# Fitting an antibody to a PRC-barrel protein

The target is a PRC-barrel domain protein from the archaeal class Methanomicrobia. The site is made mostly of strands and loops.

Target sequence: MRGIKEMREGRMFAQKLSYKEVLDSEGREMGVLYNIVVDAKTGILTELVIKPASELDTSGFKKENDYILIPFDAVKSVRDVIVLDSEKIKTRA

Starting antibody variable domains: VH: QVQLVQSGAEVKKPGASVKVSCKASGYTITRYLTGWFRQAPGQGLEWIGDINLKFDLSNYNEIFKGKATMTADTSTNTAYMELSSLRSEDTAVYYCSRRTSDLTEVYWGQGTLVTVSS VL: DIQMTQRPDSLSASVGDRVTMSCKSSQSLYFLLFGRNELTWYQQKPGQPPKLLIYWASNRASGVPDRFSGSGSGTDFTFTISSLQPEDIATYYCQNVLFIPATFGQGTKVEIK

The predicted pose of the binder on its target:
């Protein structure tokens, strides 16, 4: 049996901002925020867990199951929607 | 006016299943979170999970994964929770709740007593 | 899982008394992005569903009398009834609403002497 995200040592999940729409800096739809990953030792928010929009090409993102993981420091603003800094959402080295 | 009306009390034998309904009125269930909770007799509250029906996303308390399944019928504006493989320790009052995401408004159903006895 | 510990388990006080109870979480509930603590307090009278009293640790929900208040930050929270009334006989629960699972404290039962 598999939950939506398997609990890993040192990680917790925060259910805040859940279900807000997520956009990149150019206003393009990324998807919907599902949960936020938290480092259990420090309490630092580390990643957004996003259900990607059906039209989004996810090939360049860190993934876990059907979700993409975006560094939390990519959050540019939070209002009715979450806007990400396009420069910080890239996972390519 | 927001109202959540739950199905009536159930008595079940160990190993059976039960499906609790939560009929919502005064709002559309796809626009708010629906939460599920339980409370064993004389005990505290436990969070089972919540579901966002607009995006078909849910979170379960890990101890209820495989035990509880949250669903809905949007055509009847009714949420459901099914409990499987019932055991005597599943005897509790089960509540549904409509919640804003920031939890500044919370409405509760009246509760459904599920009794599991041999 | 995040633990929520309430103290005391029960208390008995007279009408008009100031009643105080604590709730401690095993992880900070301070959500830095919004600058608020994601902790709620509920009242549950016998035979009734819970009722939301306090959200964000210190904000009274609509229609809640001002004798009810919450305070605290991070891991340590306090709920106070400034002048206990007969209708306040209930069990009071805190809940973590930041982390999954959204655990409750075990409750503090308030009785009248």
């Amino acid at each position: 049996m598999r939950g939506i995200k398997e609990m890993r040592e040192g990680r917790m999940f925060a259910q805040k901002l859940s279900y807000k729409e997520v956009l990149d800096s150019e206003g393009r739809e990324m998807g919907v925020l599902y949960n936020i990953v938290v480092d259990a030792k420090t309490g630092i928010l580390t990643e957004l867990v996003i259900k990607p929009a059906s039209e989004l090409d996810t090939s360049g993102f860190k993934k876990e199951n059907d979700y993409i993981l975006i560094p939390f420091d990519a959050v540019k603003s939070v209002r009715d929607v979450i806007v990400l800094d396009s420069e910080k959402i890239k996972t390519r080295a | 006016q927001v109202q959540l009306v739950q199905s009536g009390a159930e008595v079940k034998k160990p190993g059976a299943s039960v499906k609790v309904s939560c009929k919502a009125s005064g709002y559309t269930i796809t626009r708010y979170l629906t939460g599920w909770f339980r409370q064993a007799p004389g005990q505290g509250l436990e969070w089972i999970g919540d579901i966002n029906l607009k995006f078909d996303l849910s979170n379960y308390n890990e101890i209820f994964k495989g035990k509880a399944t949250m669903t809905a019928d949007t055509s009847t504006n009714t949420a459901y929770m099914e409990l499987s493989s019932l055991r005597s320790e599943d005897t509790a009052v089960y509540y549904c709740s409509r919640r804003t995401s920031d939890l500044t408004e919370v409405y509760w159903g009246q509760g459904t007593l599920v009794t599991v006895s041999s | 899982d995040i633990q929520m510990t309430q103290r005391p388990d029960s208390l008995s006080a007279s009408v008009g008394d100031r009643v105080t109870m604590s709730c401690k979480s095993s992880q900070s509930l301070y959500f830095l992005l919004f600058g608020r603590n994601e902790l709620t307090w509920y009242q549950q009278k016998p035979g009734q569903p819970p009722k939301l009293l306090i959200y964000w640790a210190s904000n009274r929900a609509s229609g809640v009398p001002d004798r009810f208040s919450g305070s605290g930050s991070g891991t340590d929270f306090t709920f106070t009834i400034s002048s206990l009334q007969p209708e306040d006989i209930a069990t009071y629960y805190c809940q973590n609403v930041l982390f999954i699972p959204a655990t409750f404290g075990q409750g503090t039962k308030v009785e009248i002497k």

Residues are numbered sequentially along each chain, without an antibody numbering scheme. Antibody residues are marked heavy or light; other contact partners belong to the target. Every structure here is computed, and every binding verdict comes from a predicted interface rather than a measurement. Each design edits the best one so far, the template, and is compared with it.

## 1. Light F34→L/A102→L

Should we expect light F34→L/A102→L to leave binding intact, or change it? The prediction is a change for the better.

In light CDR1, F34 rests against L17 and V78, whereas leucine keeps only L17. In light CDR3, A102 has no steady contact, and leucine just grazes Q15. Heavy N59 stops nestling against Q15, and light L98 leaves A14. These contacts do not explain the gain, and neither edit can be credited alone. Both enter the template.

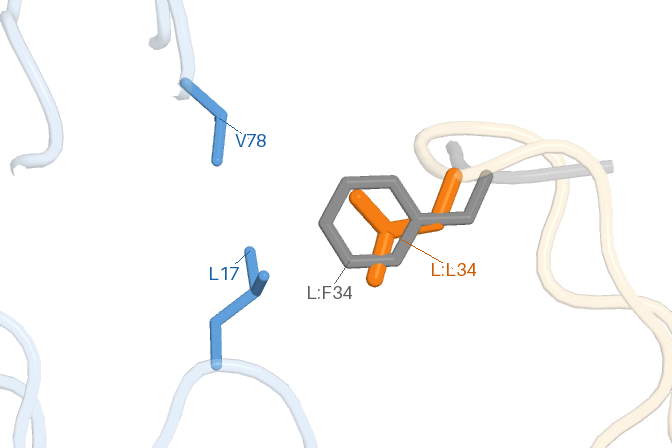
Light F34→L near target L17 and V78, with the old side chain gray, the new one orange and target residues blue. These views use one predicted model apiece and draw its polar contacts as dashes; the text follows the consensus of the predictions, so the two can differ.

## 2. Light L98→F

Is light L98→F a help, a hindrance, or neither? A help, according to the prediction.

This CDR3 leucine lies against K16 and makes a backbone hydrogen bond with Q15. Phenylalanine keeps both and also reaches A14. Its broad ring probably covers the alanine methyl and lysine's hydrocarbon stem more fully. The template takes F98.

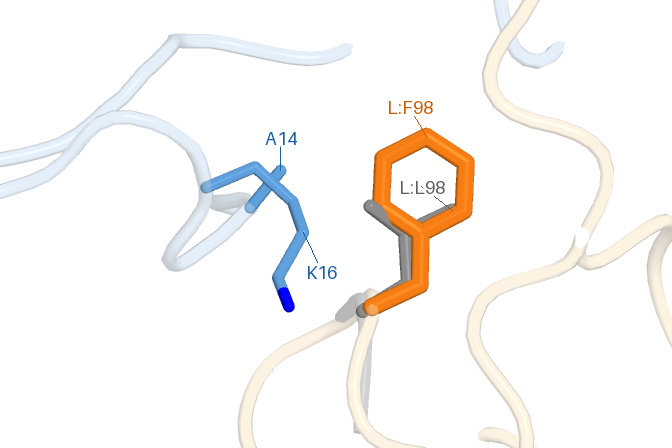
Light L98→F with target A14 and K16.

## 3. Heavy D50→L

Might heavy D50→L be expected to bind more poorly? Yes, poorer binding is expected.

The CDR2 aspartate hydrogen-bonds to Q15, while leucine can only lean on it. Heavy N59 picks up a hydrogen bond to Q15 and light Q27 meets M12, apparently without compensating. The glutamine's amide seems to want a polar partner here, so D50 stays.

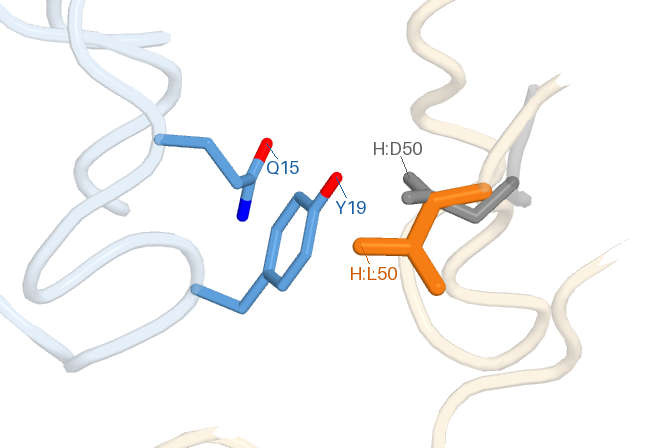
Heavy D50→L with target Q15 and Y19.

## 4. Heavy S58→W and light L33→M

How would we sum up heavy S58→W/light L33→M? Predicted binding is greatly reduced.

In heavy CDR2, tryptophan preserves serine's backbone hydrogen bond to Y34 and adds contact with R2 and G3. In light CDR1, methionine keeps leucine's contact with F72 and extends to V75. Touching more of the target is no guarantee of a better fit: the contacts leave this drop unexplained. Neither edit is kept.

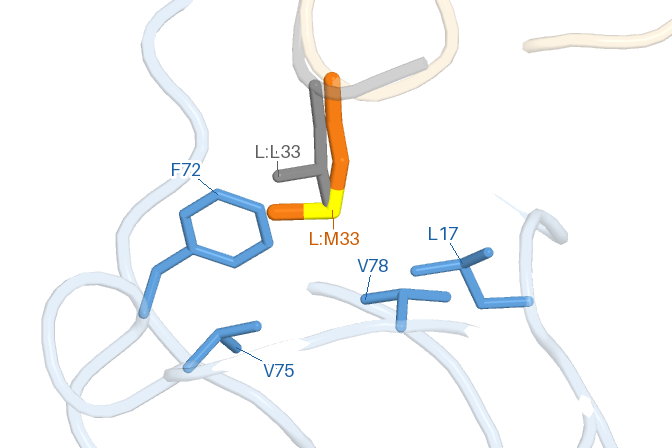
Light L33→M with target L17, F72, V75 and V78.

## 5. Heavy S58→R and light F99→D

What is heavy S58→R/light F99→D likely to do to binding? Likely diminish it sharply.

The model finds no reliable placement for the antibody, so new contacts cannot be read. In the template, heavy S58 bonds to Y34 through its backbone, and light F99, in CDR3, covers M12, A14 and V38. Putting a charge on that greasy patch is plausibly costly, though the arginine may contribute. The template stands.

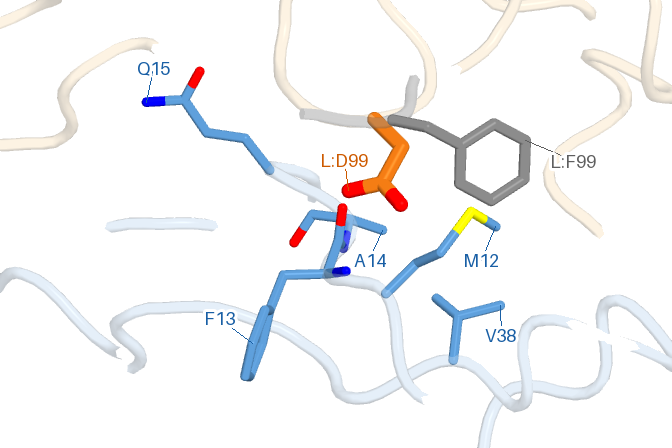
Light F99→D, laid onto the earlier design's pose, with target M12, F13, A14, Q15 and V38.

## 6. Heavy N52→F and light L33→M

Will the target be bound less tightly after heavy N52→F/light L33→M? Yes, less tightly in the prediction.

Phenylalanine in heavy CDR2 sits against Y19, as asparagine does, and heavy D50 and N59 gain hydrogen bonds to that tyrosine. Light M33 again adds V75 to F72. Nothing here clearly accounts for the loss. The methionine is shared with design 4 but never tested alone, so it is only a suspect. Both edits are dropped.

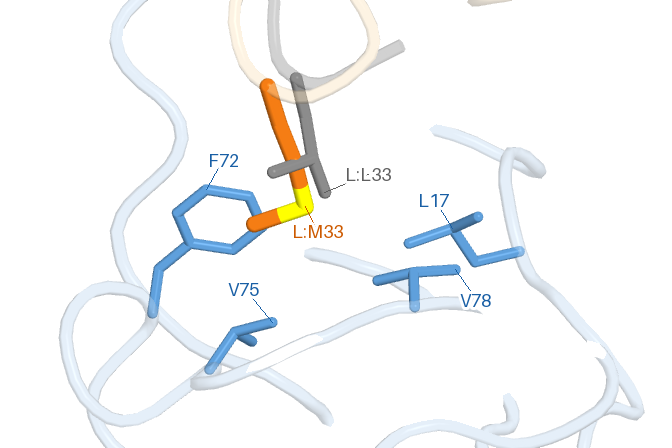
Light L33→M with target L17, F72, V75 and V78.

## 7. Light F98→W

Should we expect light F98→W to change binding? It is predicted to leave it about intact.

Tryptophan retains A14 and K16 and reaches I36 and V38, while light F99 gains A40. But the backbone bond to Q15 goes, as do light Q27's hydrogen bond to the A40 backbone, light L34's contact with L17 and light I100's with Q15. Gains and losses seem to cancel, and F98 remains.

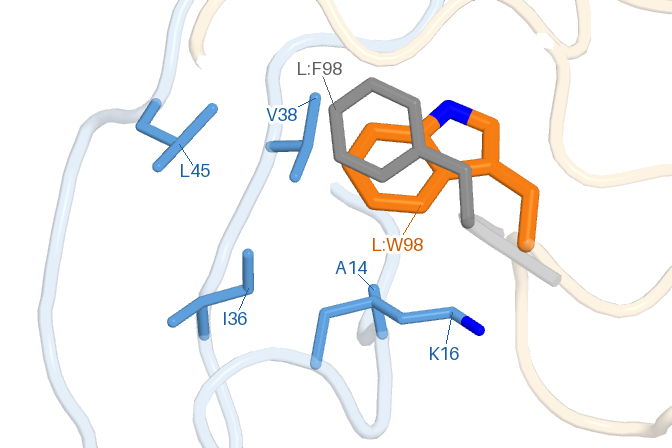
Light F98→W with target A14, K16, I36, V38 and L45.

## 8. Heavy N52→A and light F98→R

What is the verdict on heavy N52→A/light F98→R? A major predicted hindrance.

Alanine still touches Y19. Arginine gives up the ring's contacts with A14 and K16 and the backbone bond to Q15, bonding instead to the G43 backbone. Light V97 also loses its backbone hydrogen bond to K16. A positive charge may sit badly beside that lysine, although the alanine's share is unknown. The template is unchanged.

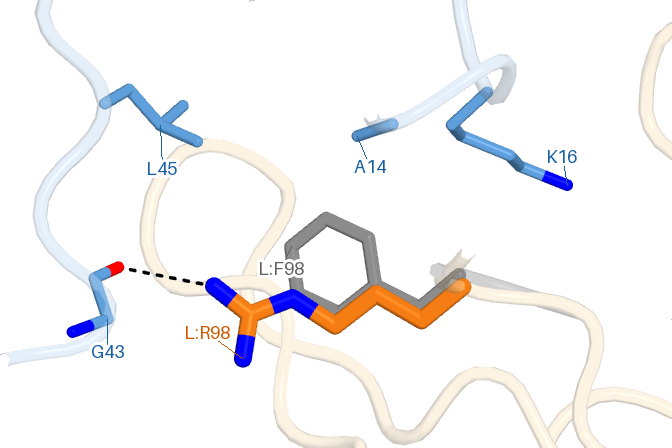
Light F98→R with target A14, K16, G43 and L45.

## 9. Heavy D56→Y and light F98→Y

Might heavy D56→Y/light F98→Y bind more poorly? No, it is predicted to bind better.

In heavy CDR2, D56 only brushes K51, and tyrosine has no lasting contact. Light Y98 preserves phenylalanine's hold on A14, K16 and the Q15 backbone. Elsewhere, light D1 gains a salt bridge with R2 and light L32 meets G43. Hydrogen bonds from heavy F55 to K51 and light Q27 to A40 disappear, along with light L34's contact with L17.

The benefit may come from a subtle resettling of the interface, with neither tyrosine isolated as its cause. Both join the template.

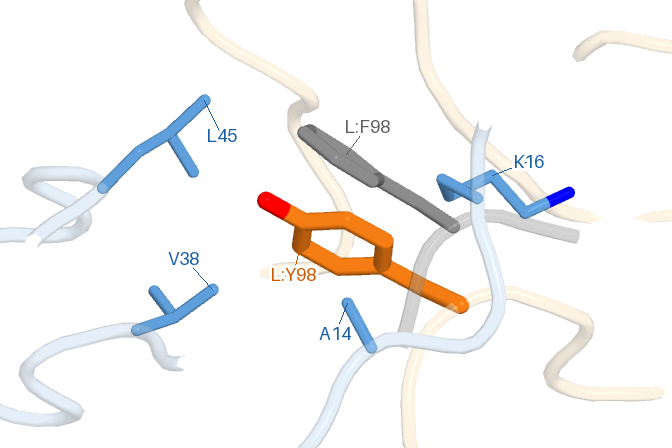
Light F98→Y with target A14, K16, V38 and L45.

## 10. Heavy L57→M

What is the binding consequence of heavy L57→M? Essentially none, as modelled.

This CDR2 leucine nestles among Y19, Y34, K51 and Y67. Methionine exchanges Y67 for V32, and the contacts of light D1 with R2 and light L32 with G43 lapse. A flexible hydrophobic chain of similar size seems to serve equally well. L57 stays.

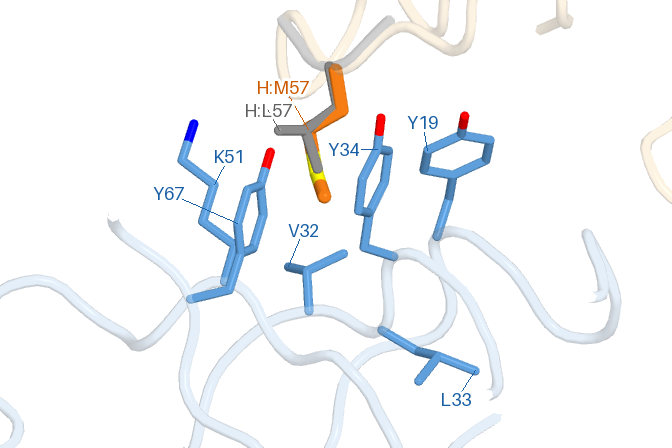
Heavy L57→M with target Y19, V32, L33, Y34, K51 and Y67.

## 11. Heavy F55→Y and light F31→H

What is heavy F55→Y/light F31→H likely to do? Likely weaken binding a great deal.

The heavy CDR2 ring touches Y19 and V32 with or without a hydroxyl. In light CDR1, F31 spans K16, L17 and L45, but histidine holds only K16. Light Q27 regains its bond to A40, while light D1, L32 and V97 lose their links to R2, G43 and K16. The smaller, more polar ring's retreat from the leucines is a plausible, unproven cause. Neither edit is kept.

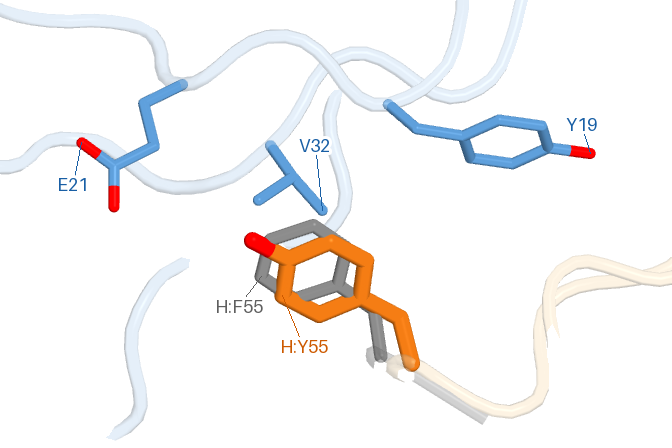
Heavy F55→Y with target Y19, E21 and V32.

## 12. Light F31→L and L33→R

Will the target be held less tightly after light F31→L/L33→R? Yes, far less tightly, by prediction.

No trustworthy arrangement emerges. The edits remove the ring lying over K16, L17 and L45 and put a charge where leucine meets F72. Either could disturb this largely hydrophobic contact area. The template stands.

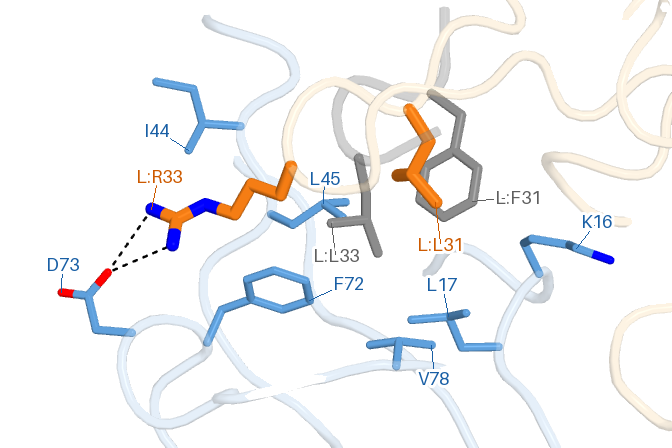
Light F31→L/L33→R with target K16, L17, I44, L45, F72, D73 and V78.

## 13. Heavy L33→Y

Should we expect heavy L33→Y to leave binding intact? No, it is predicted to change much for the worse.

The CDR1 leucine rests against Y19. With tyrosine, the model cannot settle on a convincing complex. Since this edit comes alone, the loss belongs to it, perhaps because the long, rigid side chain has no room beside Y19. Leucine stays.

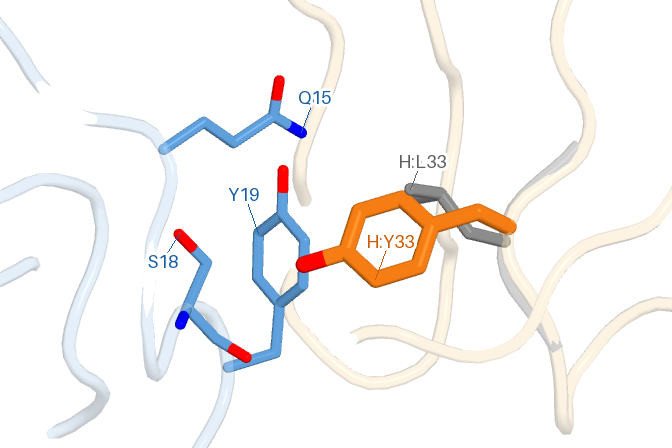
Heavy L33→Y, laid onto the earlier design's pose, with target Q15, S18 and Y19.

## 14. Light F31→D and F99→W

Does light F31→D/F99→W help, hinder, or do neither? It is predicted to hinder severely.

Again the docking is too uncertain to read. Aspartate might pair with K16, but it cannot replace a ring against L17 and L45. Tryptophan may be too large for F99's place over M12, A14 and V38. The effects cannot be separated, and both phenylalanines remain.

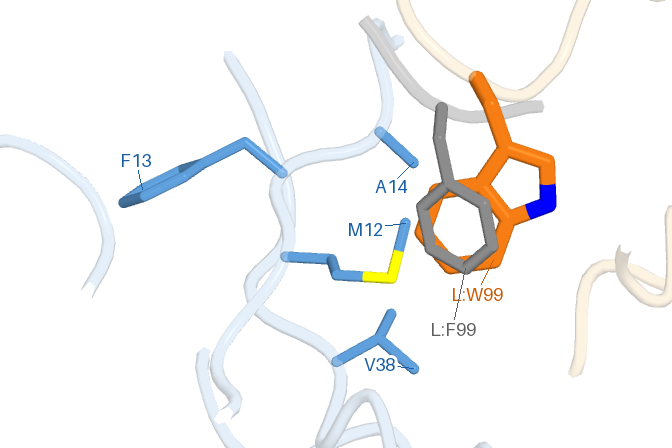
Light F99→W with target M12, F13, A14 and V38.

## 15. Heavy L57→F

Might heavy L57→F bind more poorly? Yes, much poorer binding is expected.

Like methionine, phenylalanine keeps Y19, Y34 and K51, trades Y67 for V32, and costs the light D1 and L32 contacts. This time, however, the antibody shifts on the target. That suggests a rigid ring cannot fit where a pliable chain can. L57 is retained.

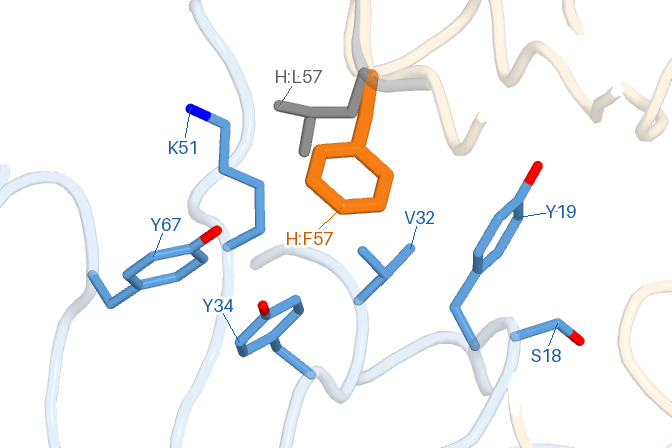
Heavy L57→F, with the old binder laid onto the new pose, beside target S18, Y19, V32, Y34, K51 and Y67.

## What the target wants

The best overall is design 9, carrying heavy D56→Y and light F34→L/L98→Y/A102→L. Its interface is confidently modelled, and its predicted binding is far better than the start's.

Final sequence: VH: QVQLVQSGAEVKKPGASVKVSCKASGYTITRYLTGWFRQAPGQGLEWIGDINLKFYLSNYNEIFKGKATMTADTSTNTAYMELSSLRSEDTAVYYCSRRTSDLTEVYWGQGTLVTVSS VL: DIQMTQRPDSLSASVGDRVTMSCKSSQSLYFLLLGRNELTWYQQKPGQPPKLLIYWASNRASGVPDRFSGSGSGTDFTFTISSLQPEDIATYYCQNVYFIPLTFGQGTKVEIK

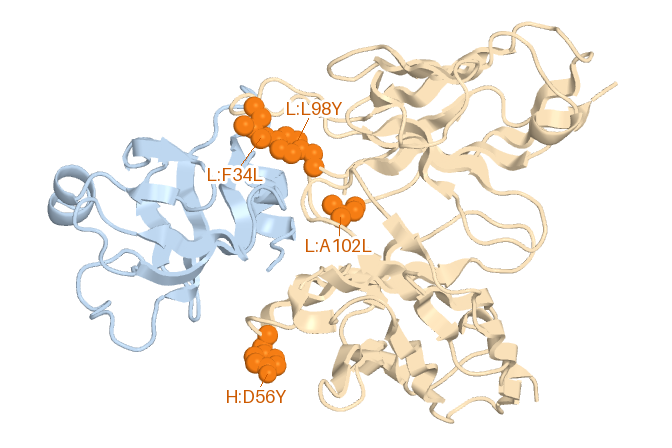
The final complex, with the target pale blue, the antibody pale orange and side chains that differ from the start as orange spheres.

On the light chain, the predictions favor an aromatic ring at 98 against A14 and K16. They also favor keeping F31 over L17 and L45, L33 against F72, and F99 over M12, A14 and V38, though those positions change only in paired edits. Backbone hydrogen bonds from light 97, 98 and 100 fasten CDR3 to the F13–K16 stretch, and light E38 forms a salt bridge with K16.

On the heavy chain, they favor D50 as a polar partner for Q15, leucine at 33, and leucine or methionine at 57 beside Y19. Heavy F55 covers Y19 and V32, S58 and N59 bond to Y34, and N59 also to N35. Heavy E62 and light D1 pair with R2.

The predictions argue against rings at heavy 33 and 57 and, less certainly, against charged or polar replacements for the light chain's hydrophobic contacts. Extra reach is worth little unless the side chain fits and the existing hydrogen bonds survive.